# Design review: a minibinder for a bacterial DUF4145 protein

The target was a bacterial DUF4145 domain-containing protein.

Target sequence: MLSDITDTHQRSFLQEAVDCYEIGAKRASIVLAWILTMNHLYQYIYKYKKNEFDAVLLANTDKRVKISKLTSIDDFTEIPEGKFIEFCRTAKLITNDVRKILEEKLGTRNSSAHPSGISISELKATEFIQDLIENVVLKYKI

Starting binder: MSEESKRLIPQFNRILAQWVKQYGYDIEDSGGDVEEWLAFEAKLIAEITAAFLRYLARVEARARQ

This is the structural model for those sequences.
Amino acid sequence: MLSDITDTHQRSFLQEAVDCYEIGAKRASIVLAWILTMNHLYQYIYKYKKNEFDAVLLANTDKRVKISKLTSIDDFTEIPEGKFIEFCRTAKLITNDVRKILEEKLGTRNSSAHPSGISISELKATEFIQDLIENVVLKYKI
Amino acid sequence: MSEESKRLIPQFNRILAQWVKQYGYDIEDSGGDVEEWLAFEAKLIAEITAAFLRYLARVEARARQ
Repeated sequence: MLSDITDTHQRSFLQEAVDCYEIGAKRASIVLAWILTMNHLYQYIYKYKKNEFDAVLLANTDKRVKISKLTSIDDFTEIPEGKFIEFCRTAKLITNDVRKILEEKLGTRNSSAHPSGISISELKATEFIQDLIENVVLKYKI
Repeated sequence: MSEESKRLIPQFNRILAQWVKQYGYDIEDSGGDVEEWLAFEAKLIAEITAAFLRYLARVEARARQ
């Protein structure tokens, strides 16, 4: 897996996710992988797709989102992650299949944080990380 | 500190803050023991932060070559 990736930044991303997993921090590896993936999408959109995203923000009627345009990359934190995924799909910046993957993985990230504790298997953690890299990070390259 | 690290730190803080905000909504929706949820949150934040600092250390080591 790592040997097949030529982008040094992508390889470093993968190596950290694998290292978190190897020390037994499966929940932390899921949350970190999610954080890094969201950061990747924020950078991608801000750099290449800002006008398209701003158009969706301007048309938005959901009062939980207080901004109407991105004035800095920091403004993405004003958007709940579920709404962010929805806006990306509305602006057609991600495919419908990627939207479904992101919504599913957001659910897994939230379940990983639950105090009643869902056991996270090795297979599930690995699949989570691999799916995000292959379907999001590598698909929407900076 | 490398330029990559300088960019990554504020981005990590922003995304972590988003997660904390969402966690607050989950607490409200759970109807459960707020103290238990907050203790678990603190533990997760510590683990995630430690993982991020290890990642930054690798970014810095790579920049020095």

All structures and binding effects described here were computed, not measured.

## 1. Y55F

Y55, on the binder's second helix, lay against target S12 and E16 and made a backbone hydrogen bond to E16. Y55F removed its hydroxyl. The predicted verdict was inconsequential, so the starting design remained the incumbent. F55 lost the bond but kept both neighbours and added target F13, suggesting that the ring mattered more than the hydroxyl.

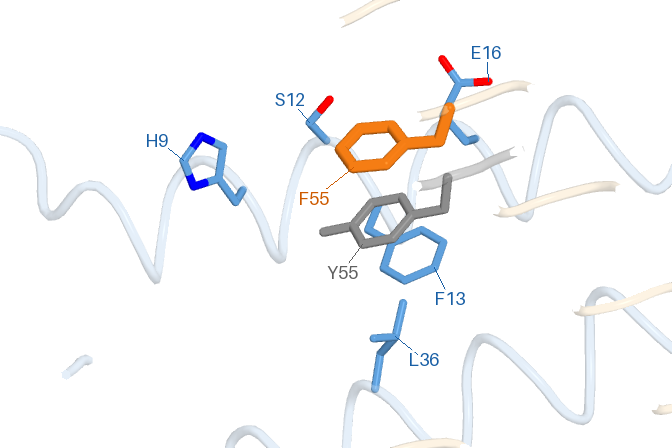
Y55F, with the old side chain gray, the new one orange and target residues, including S12, F13 and E16, blue. The close-ups each come from a single predicted structure, whose polar contacts are dashed; the text counts only contacts that most of the models share.

## 2. A51I

A51I enlarged a second-helix residue that only grazed target E16, C20 and L32. In a word, the prediction was better, and the variant became the incumbent. I51 nestled against target A28, S29 and L32, while binder I48 also reached L32. Isoleucine probably filled a largely nonpolar space that alanine had left open.

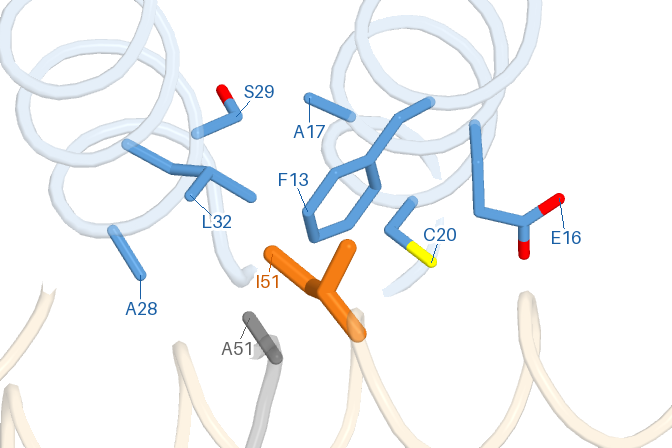
A51I beside target C20, A28, S29 and L32.

## 3. Q18Y

On the binder's first helix, Q18Y replaced a glutamine resting on target T77. Binding was predicted to be probably weaker than the incumbent's. Y18 retained T77 and both packed against and hydrogen-bonded to target Y42, so the contacts did not explain the apparent setback.

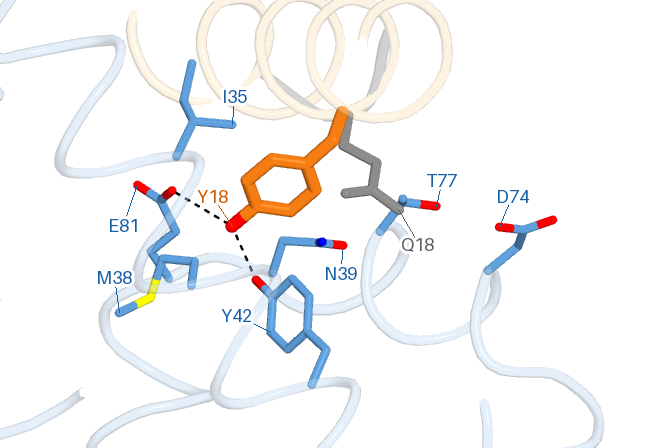
Q18Y near target N39, Y42 and T77.

## 4. W19F

W19F put a smaller ring in place of a first-helix tryptophan that touched target V31 and I35. The computed verdict was highly beneficial, and the mutation joined A51I in the incumbent. F19 touched the same two residues. The contacts alone left the gain unexplained, though a compact phenyl ring may have fitted this aliphatic patch more easily.

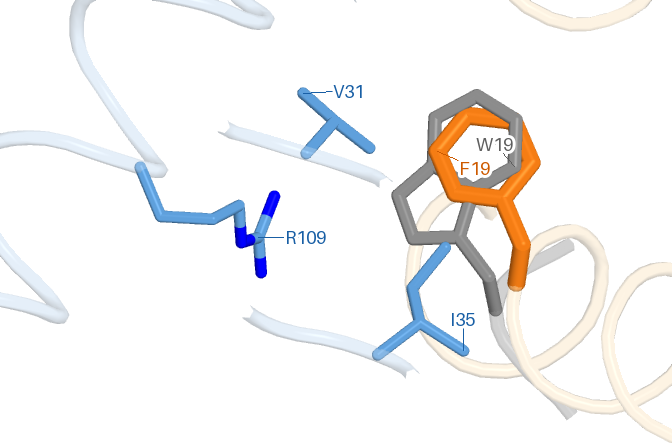
W19F with target V31, I35 and R109.

## 5. Y25I

The first helix's Y25 hydrogen-bonded to the backbone of target T77 and E78 and leaned on P80. The one-word prediction for Y25I was worse. I25 found no lasting target contact, and binder Q11 lost target I5. The missing contacts were not necessarily the cause, since a beta-branched side chain can also sit poorly in a helix.

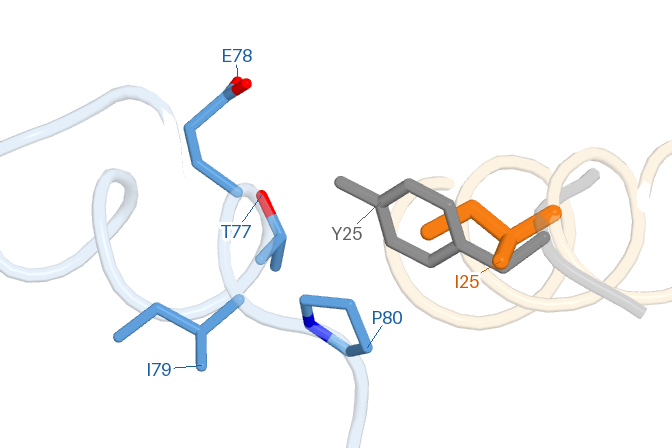
Y25I alongside target T77, E78, I79 and P80.

## 6. I51V

I51V trimmed one carbon from the binder isoleucine, which now touched target F13, A17, C20, A28 and L32. Expected binding was far weaker than the incumbent's. V51 held only L32. Binder L44 traded target A28 for R27, and binder Q11 and R54 lost target I5 and C20, respectively. Valine seemed too short to span the pocket.

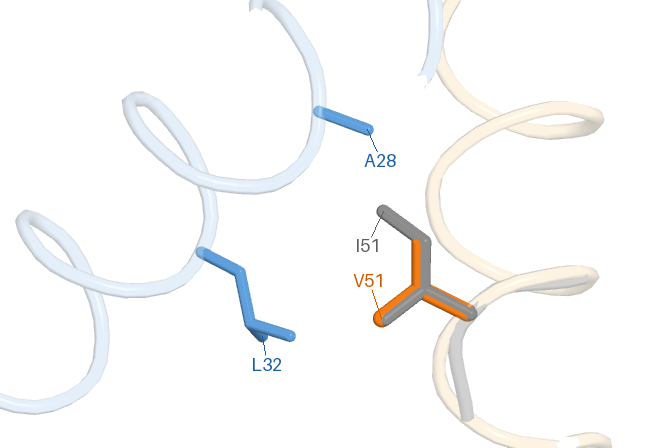
I51V near target A28 and L32, with the old binder overlaid on the new pose.

## 7. L44S

L44S placed a small polar residue on the second helix, where leucine had contacted target A28 and A113. The modelled effect was strongly detrimental. S44 hydrogen-bonded to target R27, and binder D26 to target H114, but both alanine contacts vanished and binder I48 also lost A28. The new polar bonds apparently could not replace nonpolar packing.

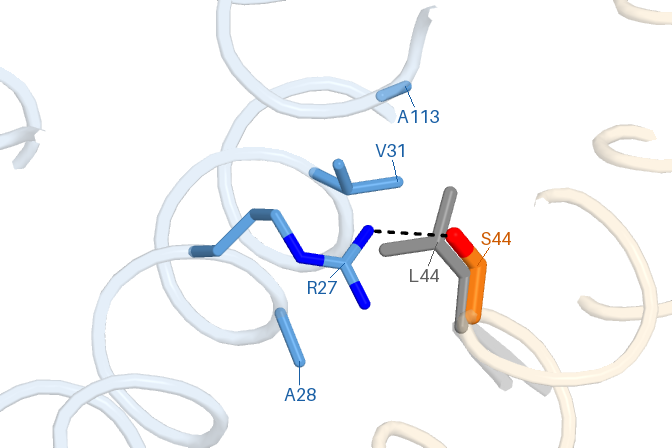
L44S among target R27, A28, V31 and A113.

## 8. F19K

F19K introduced a charge where the binder's phenyl ring met target V31 and I35. Put briefly, the prediction was worse. K19 kept I35, hydrogen-bonded to target Y42 and formed a salt bridge with E81. It gave up V31, however, and binder I15 lost target I35 and L36, which likely outweighed the polar gains.

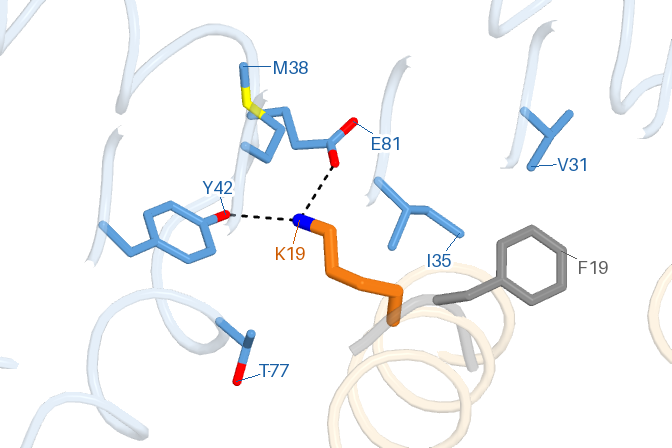
F19K with target V31, I35, Y42 and E81.

## 9. F19I

F19I exchanged the same ring, against target V31 and I35, for a branched aliphatic chain. This variant was expected to bind far more weakly than the incumbent. I19 reached only I35, while binder Q22, Y25 and D26 lost their respective contacts with target I79, P80 and R109. Since even lysine had cost less, shape and reach seemed to matter beyond hydrophobicity alone.

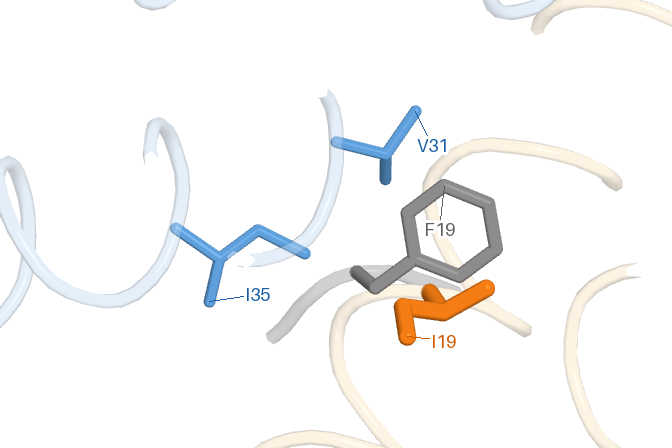
F19I beside target V31 and I35.

## 10. Y55F

Y55F was now made alongside W19F and A51I, with the binder's tyrosine contacting target S12, F13 and E16. The predicted effect was negligible, and the incumbent stood. F55 kept all three neighbours and added target H9, again suggesting a dispensable hydroxyl.

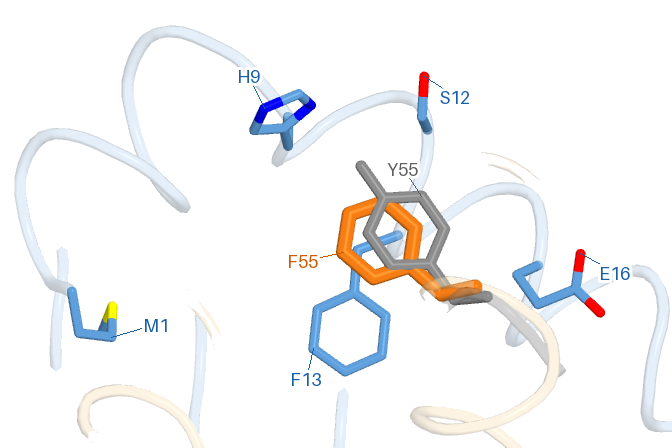
Y55F near target H9, S12, F13 and E16.

## 11. D26Q

D26Q neutralised a first-helix aspartate that formed a salt bridge with target R109. In a word, the computed outcome was neutral, and D26 was retained. Q26 instead lay against target N110 and hydrogen-bonded to its backbone, plausibly compensating for the lost charge pair.

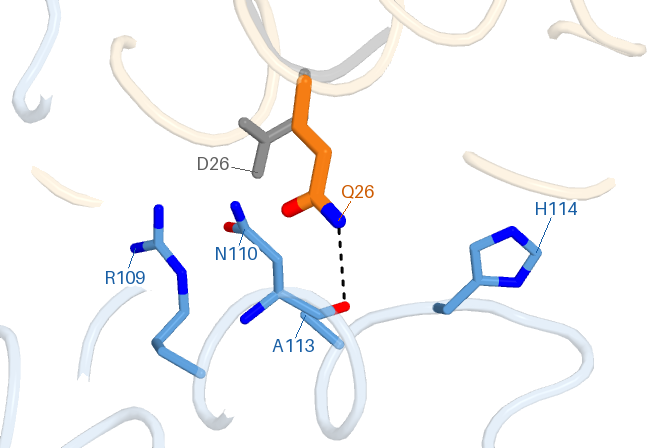
D26Q with target R109, N110, A113 and H114.

## 12. Y25S

Y25S shrank the binder residue that contacted target P80 and the backbone of T77 and E78. Expected binding was on par with the incumbent's, and Y25 stayed. S25 made no stable target contact, but binder K21 gained a hydrogen bond to target T77, amid other gains and losses. Tyrosine's contacts thus appeared replaceable, and the Y25I penalty may have reflected isoleucine's shape.

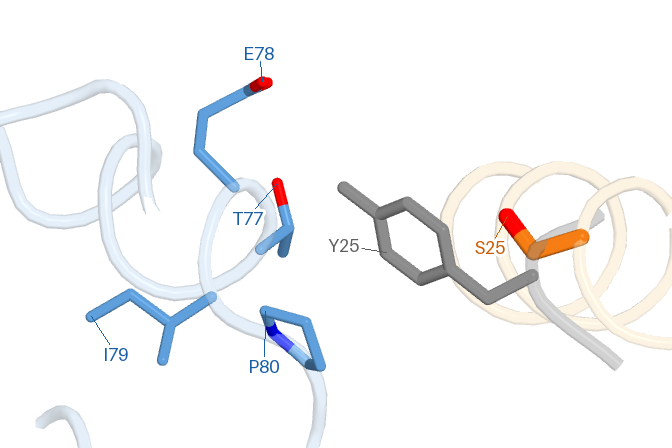
Y25S alongside target T77, E78 and P80.

## 13. E4R

Near the start of the first helix, E4R reversed the charge of a glutamate that touched and hydrogen-bonded to target H9. The predicted verdict was detrimental. R4 merely brushed target S12, and binder Q11 lost target I5. Glutamate, able to accept a hydrogen bond, was probably the more suitable partner for the histidine.

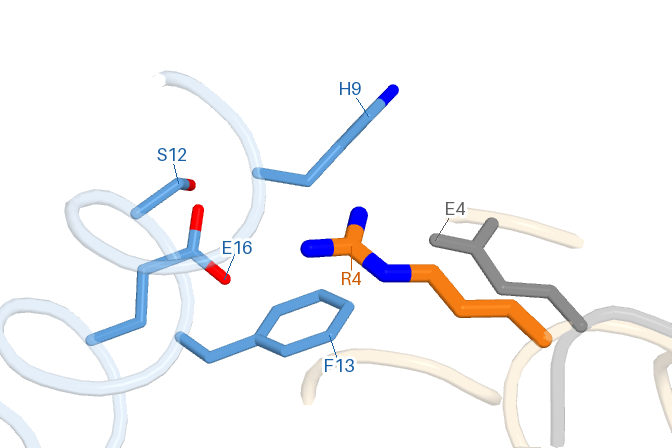
E4R near target H9 and S12.

## 14. I51K

I51K put lysine where the binder's isoleucine met target F13, A17, C20, A28 and L32. Summed up, the modelled result was worse. K51 contacted target S29 and L32, hydrogen-bonding to S29, but lost the other four partners. Charge likely suited the pocket poorly, although lysine's length and hydrogen bond may explain why it cost less than valine.

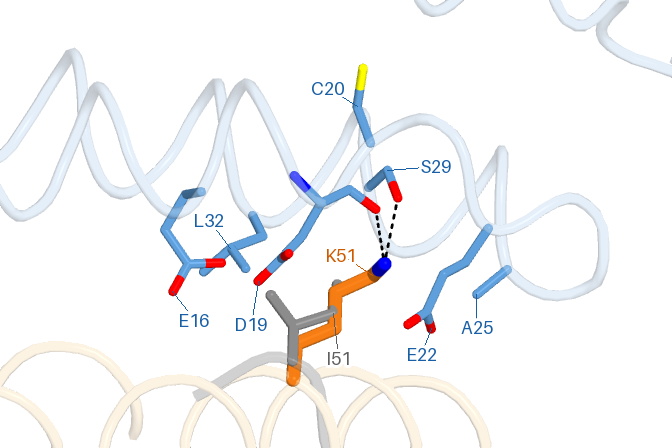
I51K among target C20, A25, S29 and L32.

## 15. I15W

I15W enlarged a first-helix residue resting on target L2, I35 and L36. Binding was expected to roughly match the incumbent's, so I15 was kept. W15 retained I35 and L36 and exchanged L2 for target Q10, F13 and N39. Losses elsewhere, including binder R58's salt bridge to target D19, may have offset the broader footprint.

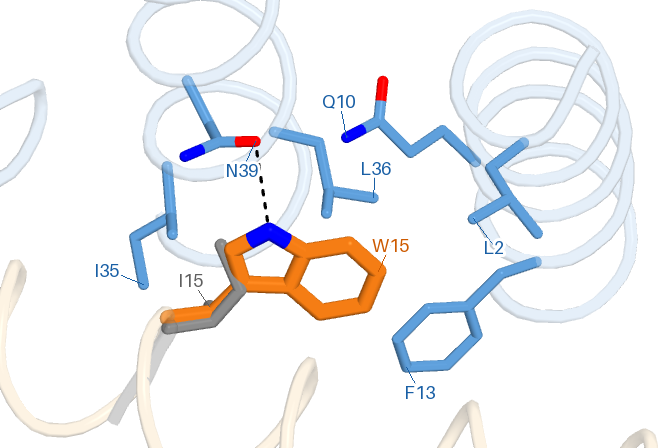
I15W with target L2, Q10, F13, I35, L36 and N39.

## 16. D26G

D26G removed the binder side chain paired with target R109. The computed verdict was severely detrimental. G26 had no persistent target contact, and binder Y25 lost its hydrogen bond to target T77. Unlike glutamine, glycine offered no substitute interaction, and its flexibility may also have loosened the helix.

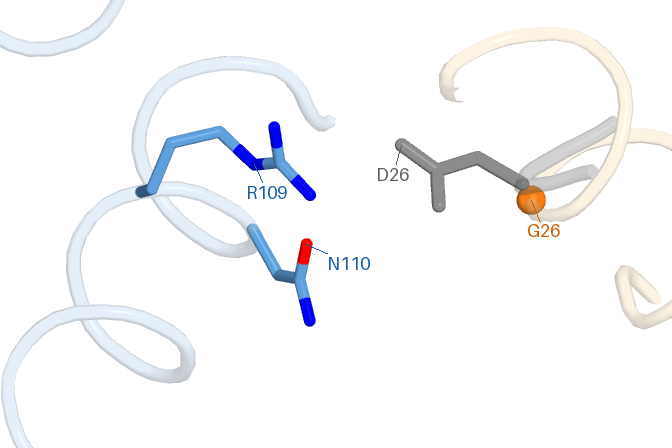
D26G beside target R109 and N110.

## 17. Q11F

Q11F placed an aromatic ring on the first helix, where glutamine had touched target D4 and I5. The prediction, in a word, was better, and the mutation entered the incumbent. F11 contacted target L2, I5, F13 and L36, a hydrophobic cluster that presumably suited a phenyl ring more than a polar amide.

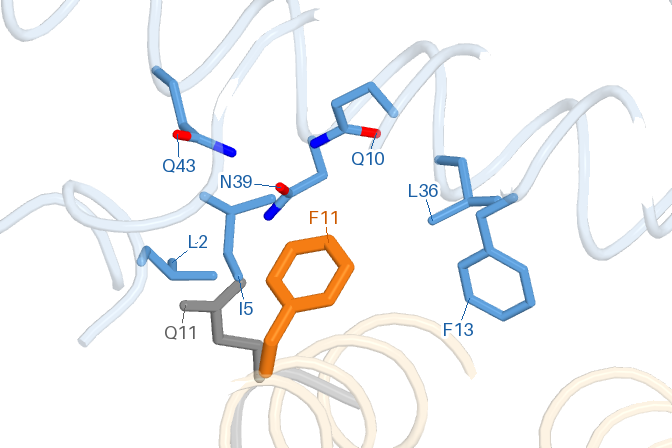
Q11F among target L2, I5, F13 and L36.

## 18. E36K

E36K reversed the charge of a second-helix glutamate lying against target P115. Expected binding fell far below the incumbent's. K36 found no steady partner and the binder shifted, with its Q18, F40 and R58 losing contacts to target N39, R27 and E16, respectively. One lost proline contact hardly explained so much, though repulsion from target R27 may have contributed.

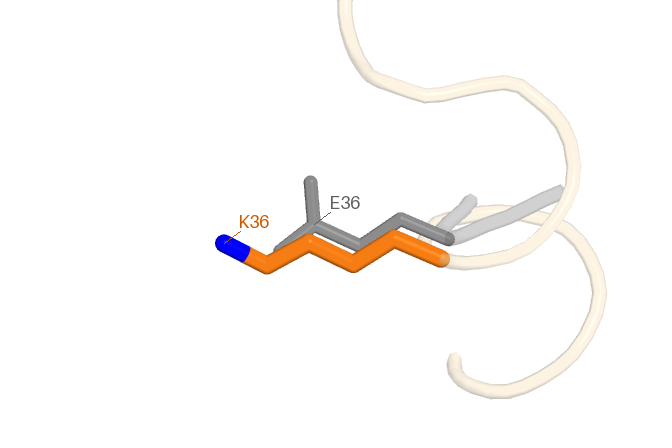
E36K, with the old binder overlaid on the new pose and no target residue close enough to be drawn.

## The best design and what the target wanted

The best design came from variant 17. It carried Q11F, W19F and A51I and was predicted to bind far better than the start.

Final sequence: MSEESKRLIPFFNRILAQFVKQYGYDIEDSGGDVEEWLAFEAKLIAEITAIFLRYLARVEARARQ

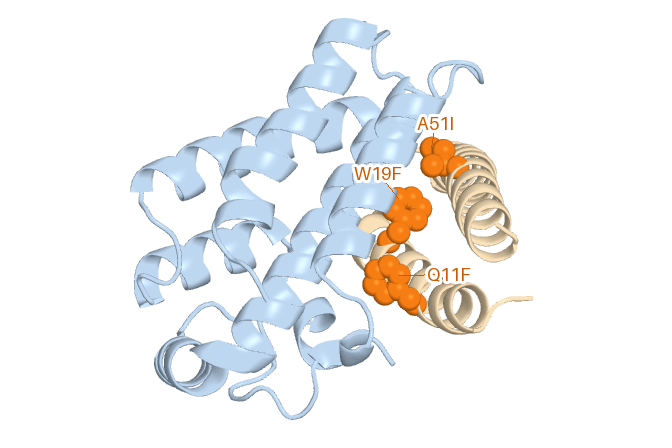
The final complex, with the target pale blue, the binder pale orange and the side chains changed from the start as orange spheres.

The predictions favored well-fitted nonpolar side chains on both binder helices: phenylalanine at 11 against target L2, I5, F13 and L36, phenylalanine at 19 against V31, leucine at 44 against A28 and A113, and isoleucine at 51 among A17, C20, S29 and L32. Around this core, they favored keeping binder E4 by target H9, binder E36 by target P115, and aspartate or glutamine at 26 to engage target R109 or N110. Phenylalanine at 55, tryptophan at 15 and serine at 25 were tolerated without gain.

They disfavored shrinking binder I51, replacing L44 with serine, putting lysine at 19 or 51, and reversing the charge at 4 or 36. The same went for isoleucine at 19 or 25, glycine at 26 and probably tyrosine at 18. At positions 19, 44 and 51, new polar bonds never made up for lost nonpolar packing in predicted binding.